User: The target is a DUF1934 domain-containing protein from Thomasclavelia: MMEPIKVKYRSVFKYDSHQETIKFDTNGYLKNTSNGKTISFKGDKEIKIEIMLDKVILHNGKSVLHLVLNDEIVNEYETDYGVVLLKTKLISYQYENPLKLRYELYDGNNLISSVYLMVSYLQLEN

The starting antibody Fv, with its heavy (HC) and light (LC) chains each numbered sequentially, is: VH: EVQLVESGGGLVQPGRSLRLSCTASGFTFERYSMSWVRQAPGKGLEWVAEIRDKMFNGHTEYAESVKGRFTISRDDSKSIVYLQMNSLRTEDTALYYCTRISVLLDEETVYFSEYMDVWGKGTTVTVSS VL: DIQMTQSPSSVSASVGDRVTITCRASQSIEADVNWYQQKPGKAPKLLIYAANNLQSGVPSRFSGSGSGTDFTLTISSLQPEDFASYFCQQSFLTPYTFGGGTKVEME

All structures and binding outcomes here are computed predictions, not measurements.

The first mutant has Y to I at HC position 111, where the tyrosine only grazes target K100 and M118. Does this improve binding, or is it a liability?

Advisor: Neither; it's predicted to be neutral, so the starting design remains the baseline. Isoleucine still brushes target K100. Some neighboring contacts shift, but the ring seems to contribute little.

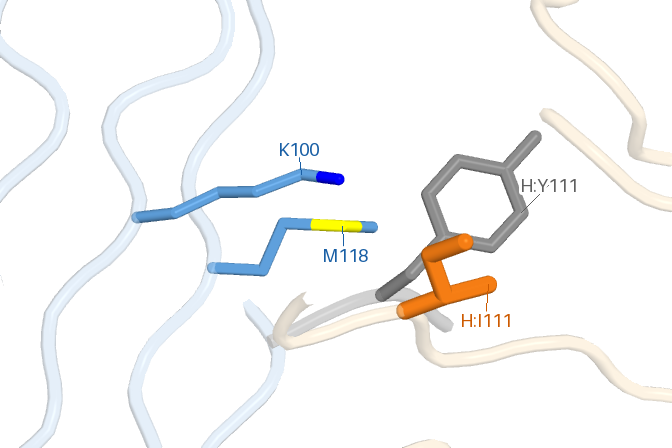
Y to I at HC position 111, with the old side chain gray, the new one orange, and target K100 and M118 blue. These views use one predicted model apiece and draw its polar contacts as dashes; the text counts only contacts that most of the models share.

User: HC V103 lightly touches target K23. Would you expect V to E at position 103 to help the binder engage?

Advisor: No, it's predicted to hinder engagement. The mutant has no reliable modelled placement, so contacts can't explain the loss. A nearby lysine apparently isn't enough to make an acid welcome.

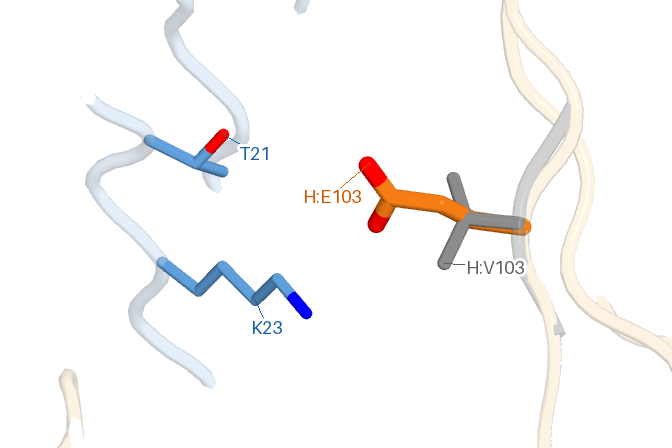
V to E at HC position 103, overlaid on the baseline pose beside target T21 and K23.

User: HC E114 forms a salt bridge with target R10. Is E to Q at position 114 a gain-of-affinity substitution?

Advisor: No, predicted affinity is essentially unchanged. Glutamine hydrogen-bonds to target R10, suggesting that a neutral polar group serves about as well as a charge.

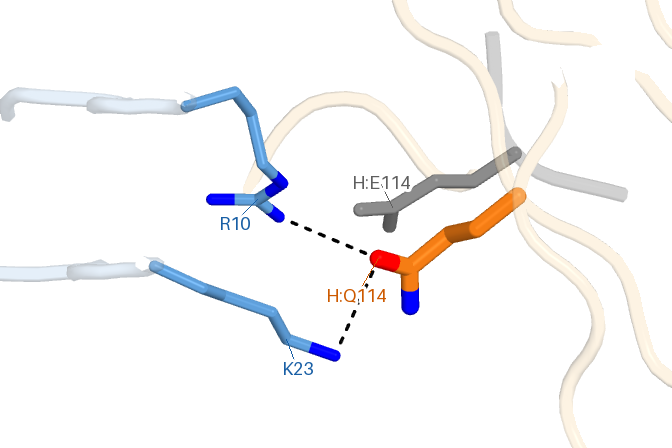
E to Q at HC position 114, with target R10 and K23.

User: LC L93 rests against target K6, K8, Y121 and L122. What's the likely effect of L to K at position 93?

Advisor: Likely a loss in binding, according to the prediction. No dependable pose emerges, though a positive charge could plausibly be repelled by the two target lysines.

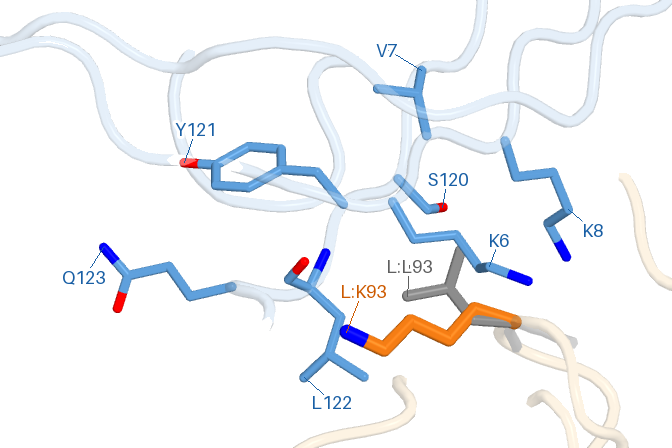
L to K at LC position 93, overlaid on the baseline pose near target K6, K8, Y121 and L122.

User: HC F56 lies against target I22 and K23. Would you expect F to N at position 56 to loosen the binder's hold?

Advisor: No, it tightens the predicted hold, and this mutant becomes the baseline. Asparagine keeps contact with target I22 and hydrogen-bonds to the backbone of target T21 and K23. HC R52 also gains a hydrogen bond to that backbone. This stretch of strand probably suits a polar group better than a purely hydrophobic ring.

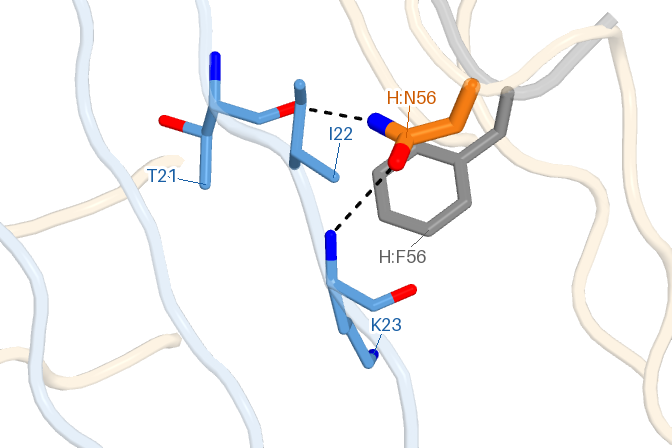
F to N at HC position 56, with the earlier binder overlaid on the mutant's pose beside target T21, I22 and K23.

User: HC N56 has those backbone bonds, and LC L93 now contacts target K6, K8 and D25. Would N to M at HC position 56, together with L to P at LC position 93, help or hurt?

Advisor: Hurt, and badly, in the prediction. There is no trustworthy pose to inspect. Methionine can't replace the amide's hydrogen bonds, and proline may distort the LC loop, but the two effects can't be separated.

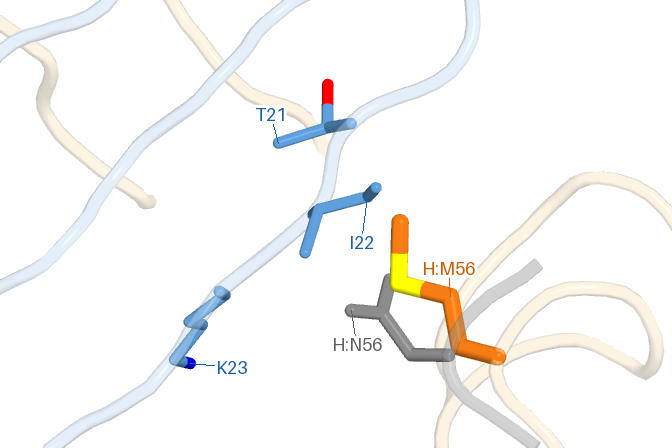
N to M at HC position 56, overlaid on the baseline pose beside target T21, I22 and K23.

User: HC L105 nestles against target V12, K14 and Y116. Does L to N at position 105 improve binding, or is it a liability?

Advisor: It's a predicted liability. Asparagine only skims target V12 and Q19. The valine, aromatic ring and lysine stem offer a largely nonpolar surface, which leucine probably covers better than an amide can.

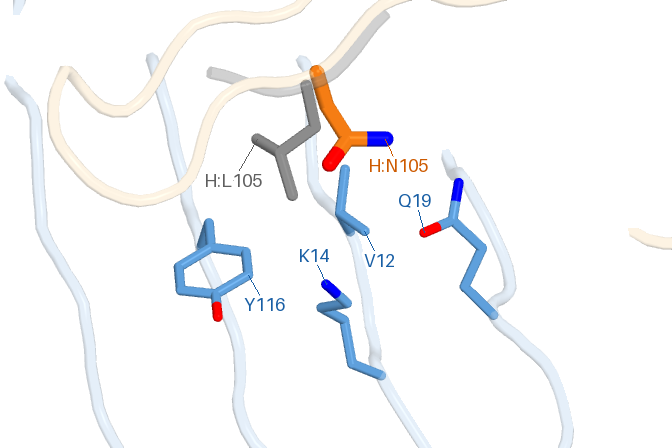
L to N at HC position 105, with target V12, K14, Q19 and Y116.

User: LC Y96 hydrogen-bonds to target K23. Would you expect Y to W at position 96 to help engagement?

Advisor: No, modelled engagement seems unaffected. Tryptophan makes no lasting target contact, while HC E114 picks up a salt bridge with target R10. Either that compensates or the tyrosine's bond matters little.

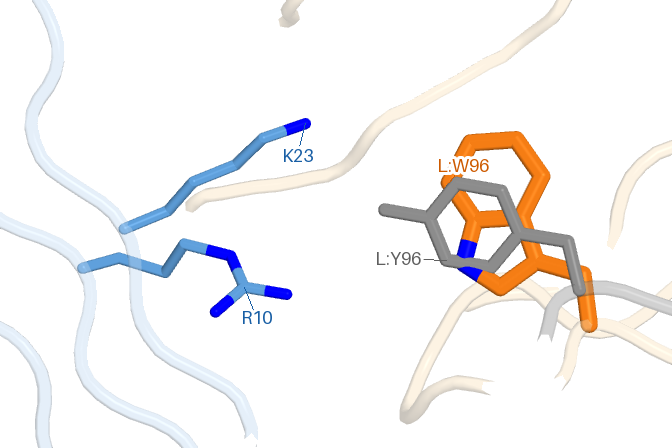
Y to W at LC position 96, with target R10 and K23.

User: HC N56 touches target I22 and bonds to the backbone on either side. Is N to Y at position 56 a gain-of-affinity substitution?

Advisor: No, computed affinity is about the same, so asparagine stays. Tyrosine sits against target I22 and D44 without those backbone bonds, so they aren't indispensable. Both residues have a polar group that phenylalanine lacks, which may matter, but the contacts don't settle it.

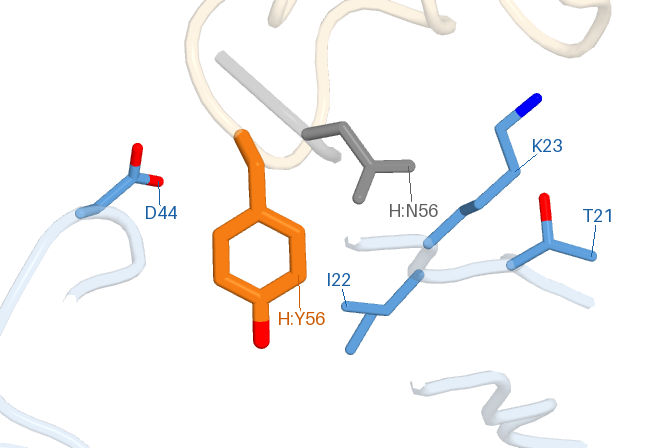
N to Y at HC position 56, with target T21, I22, K23 and D44.

User: HC E107 lies against target K14 and Y116, with a salt bridge to the first and a hydrogen bond to the second. LC S91 grazes target R10. What's the likely effect of E to L at HC position 107 plus S to D at LC position 91?

Advisor: A loss in binding is expected. Leucine keeps only the packing against target Y116, and aspartate just reaches target K8. Losing the glutamate's polar bonds is a plausible cause, though neither substitution is tested alone.

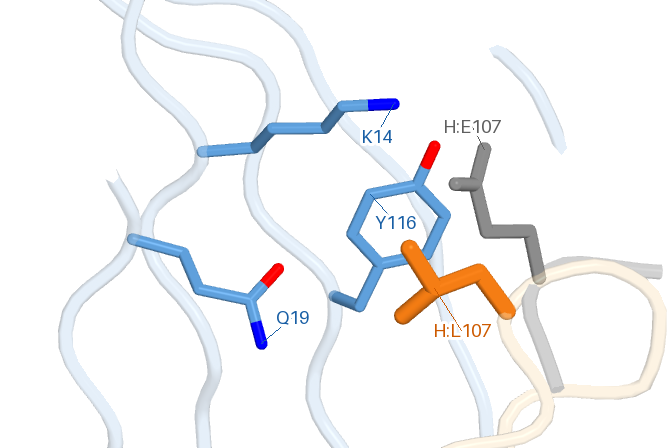
E to L at HC position 107, with target K14, Q19 and Y116.

User: HC M55 leans on target E20 and I22. Would you expect M to R at position 55 to loosen the hold?

Advisor: No, the predicted hold is unchanged, and methionine stays. Arginine keeps both contacts and adds a salt bridge with target E20. The cost of pulling water away from the charges may cancel their attraction.

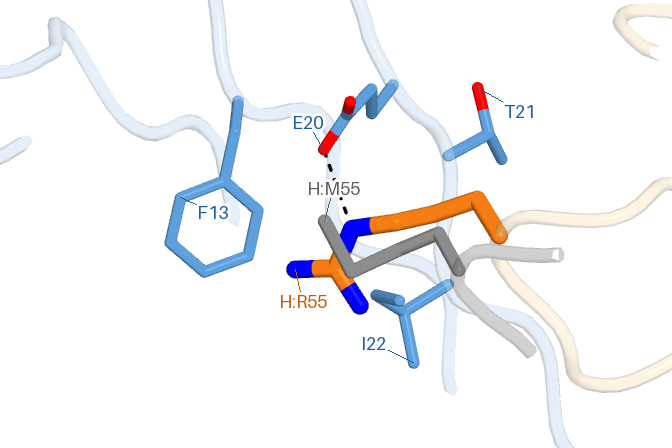
M to R at HC position 55, with target F13, E20, T21 and I22.

User: LC T94 hydrogen-bonds to target D25 through both backbone and side chain. Would T to R at position 94 help or hurt the interaction?

Advisor: Hurt, by a large predicted margin. The mutant's placement is uncertain, so any reason is tentative. Although its charge complements target D25, arginine may be too long for this spot, or be repelled by target R10 and K23.

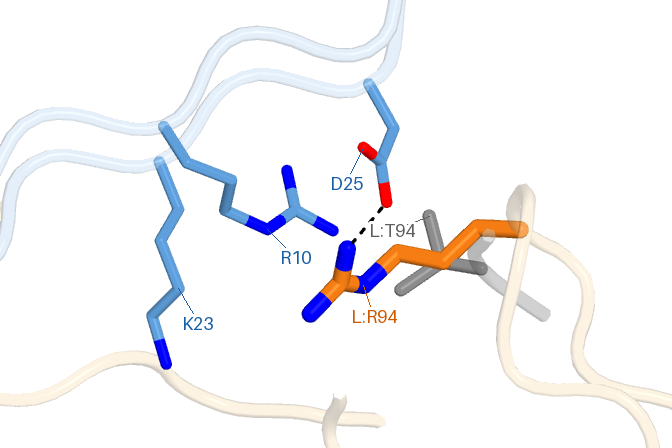
T to R at LC position 94, overlaid on the baseline pose near target R10, K23 and D25.

User: HC Y111 now only brushes target M118. Does Y to G at position 111 improve binding, or is it a liability?

Advisor: Neither; it's computed to be neutral, and tyrosine stays. Glycine has no persistent target contact. Together with the isoleucine mutant, this suggests the side chain carries little of the interface.

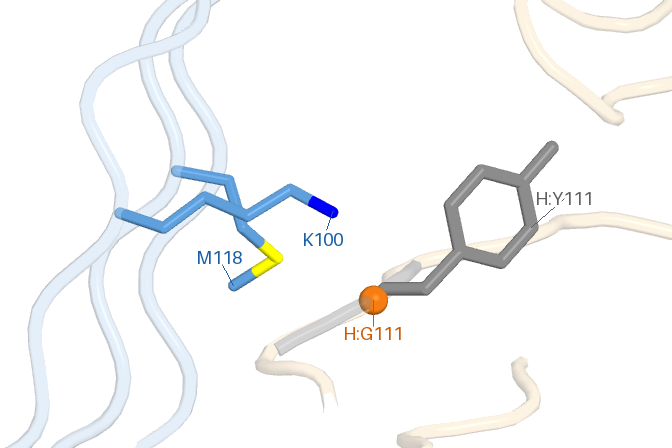
Y to G at HC position 111, with target K100 and M118.

User: HC V110 presses against target K100 and Y116. Would you expect V to G at position 110 to help engagement?

Advisor: No, it's expected to hinder engagement. Glycine makes only glancing contact with target K100, Y116 and M118, and HC E107 loses its hydrogen bond to target Y116. Valine probably fills this space and steadies the loop.

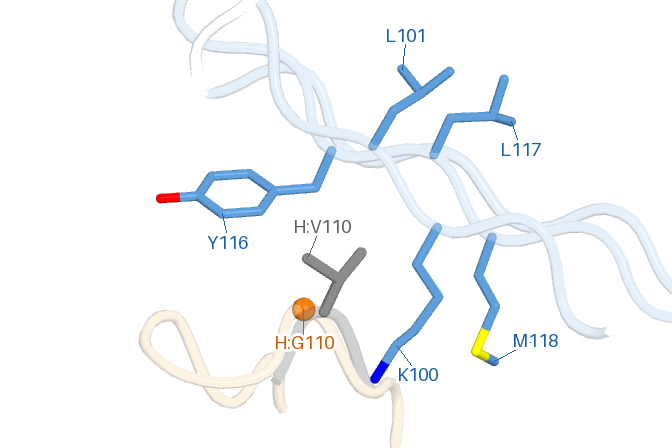
V to G at HC position 110, with target K100, L101, Y116, L117 and M118.

User: Given that same valine's contacts with target K100 and Y116, is V to D at HC position 110 a gain-of-affinity substitution?

Advisor: No, predicted affinity falls sharply. Aspartate still meets target Y116 but forms no salt bridge with target K100, and the HC E107 hydrogen bond again disappears. An unpaired charge in a spot suited to nonpolar packing probably costs more than glycine's gap.

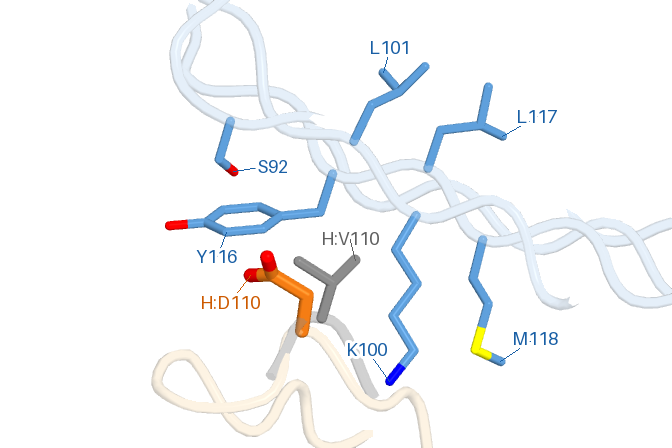
V to D at HC position 110, with target S92, K100, L101, Y116, L117 and M118.

User: HC F112 covers target R10, S11, V12, Y116, L117 and M118. What's the likely effect of F to I at position 112?

Advisor: A large gain in binding is predicted, making this mutant the baseline. Isoleucine contacts target R10, S11, V12 and Y116. HC Y111 now settles against target M118, and LC E30 gains a salt bridge with target K8. The compact, branched side chain may let the binder sit better on these strands, though its own contacts don't explain so large a gain.

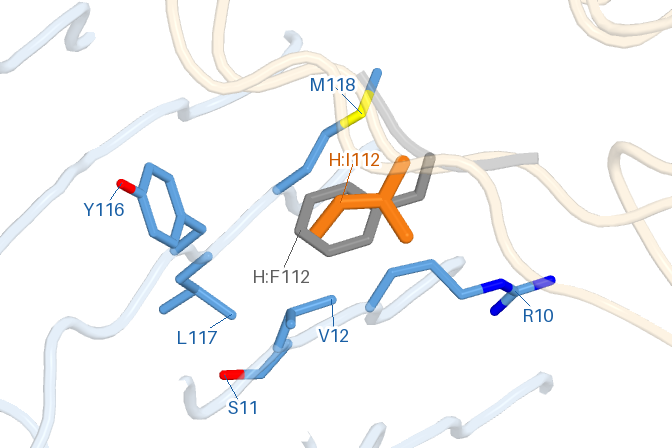
F to I at HC position 112, with target R10, S11, V12, Y116, L117 and M118.

User: HC S33 has no consistent target contact, while HC M55 rests on target E20 and I22. Would you expect S to F at position 33 with M to P at position 55 to loosen the hold?

Advisor: No, the modelled hold tightens, and both substitutions join the baseline. Phenylalanine lies against target T21 and K23, proline retains only target E20, and HC H59 loses a hydrogen bond to target D44. Added aromatic packing or a stiffer loop could be responsible, but neither substitution can be credited alone.

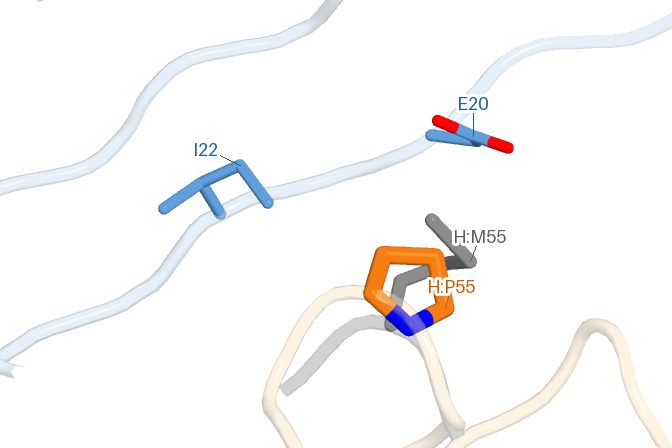
M to P at HC position 55, with target E20 and I22.

User: Which design comes out best overall?

Advisor: The current baseline, predicted to bind far better than the start: VH: EVQLVESGGGLVQPGRSLRLSCTASGFTFERYFMSWVRQAPGKGLEWVAEIRDKPNNGHTEYAESVKGRFTISRDDSKSIVYLQMNSLRTEDTALYYCTRISVLLDEETVYISEYMDVWGKGTTVTVSS VL: DIQMTQSPSSVSASVGDRVTITCRASQSIEADVNWYQQKPGKAPKLLIYAANNLQSGVPSRFSGSGSGTDFTLTISSLQPEDFASYFCQQSFLTPYTFGGGTKVEME

Its HC carries S to F at position 33, M to P at position 55, F to N at position 56 and F to I at position 112. The LC is unchanged, and the interface is modelled with confidence.

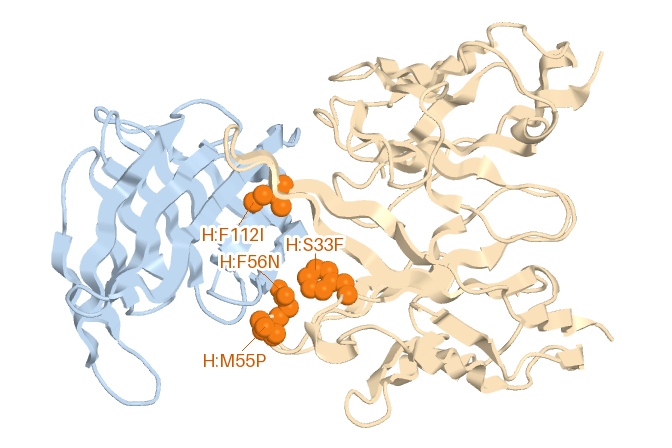
The whole final complex, with the target pale blue, the binder pale orange and the side chains that differ from the start as orange spheres.

User: What does this target want from a binder?

Advisor: The predictions favor aliphatic side chains on the strands around target V12 and Y116: HC L105, V110 and I112. Beside them, HC E107 pairs with target K14 and Y116 and looks worth keeping, though the evidence comes from a double mutant.

Along target E20 to K23, they favor asparagine or tyrosine over phenylalanine at HC position 56, and HC F33 with P55 as a pair. Near target K6, K8 and D25, they favor keeping the nonpolar LC L93 and the small, hydrogen-bonding LC T94. HC positions 111 and 114 and LC position 96 tolerate the replacements tried.

They disfavor stripping nonpolar bulk from HC positions 105 and 110, placing acids at HC positions 103 and 110, and placing long basic side chains at LC positions 93 and 94. An opposite charge nearby on the target is not enough to expect a gain.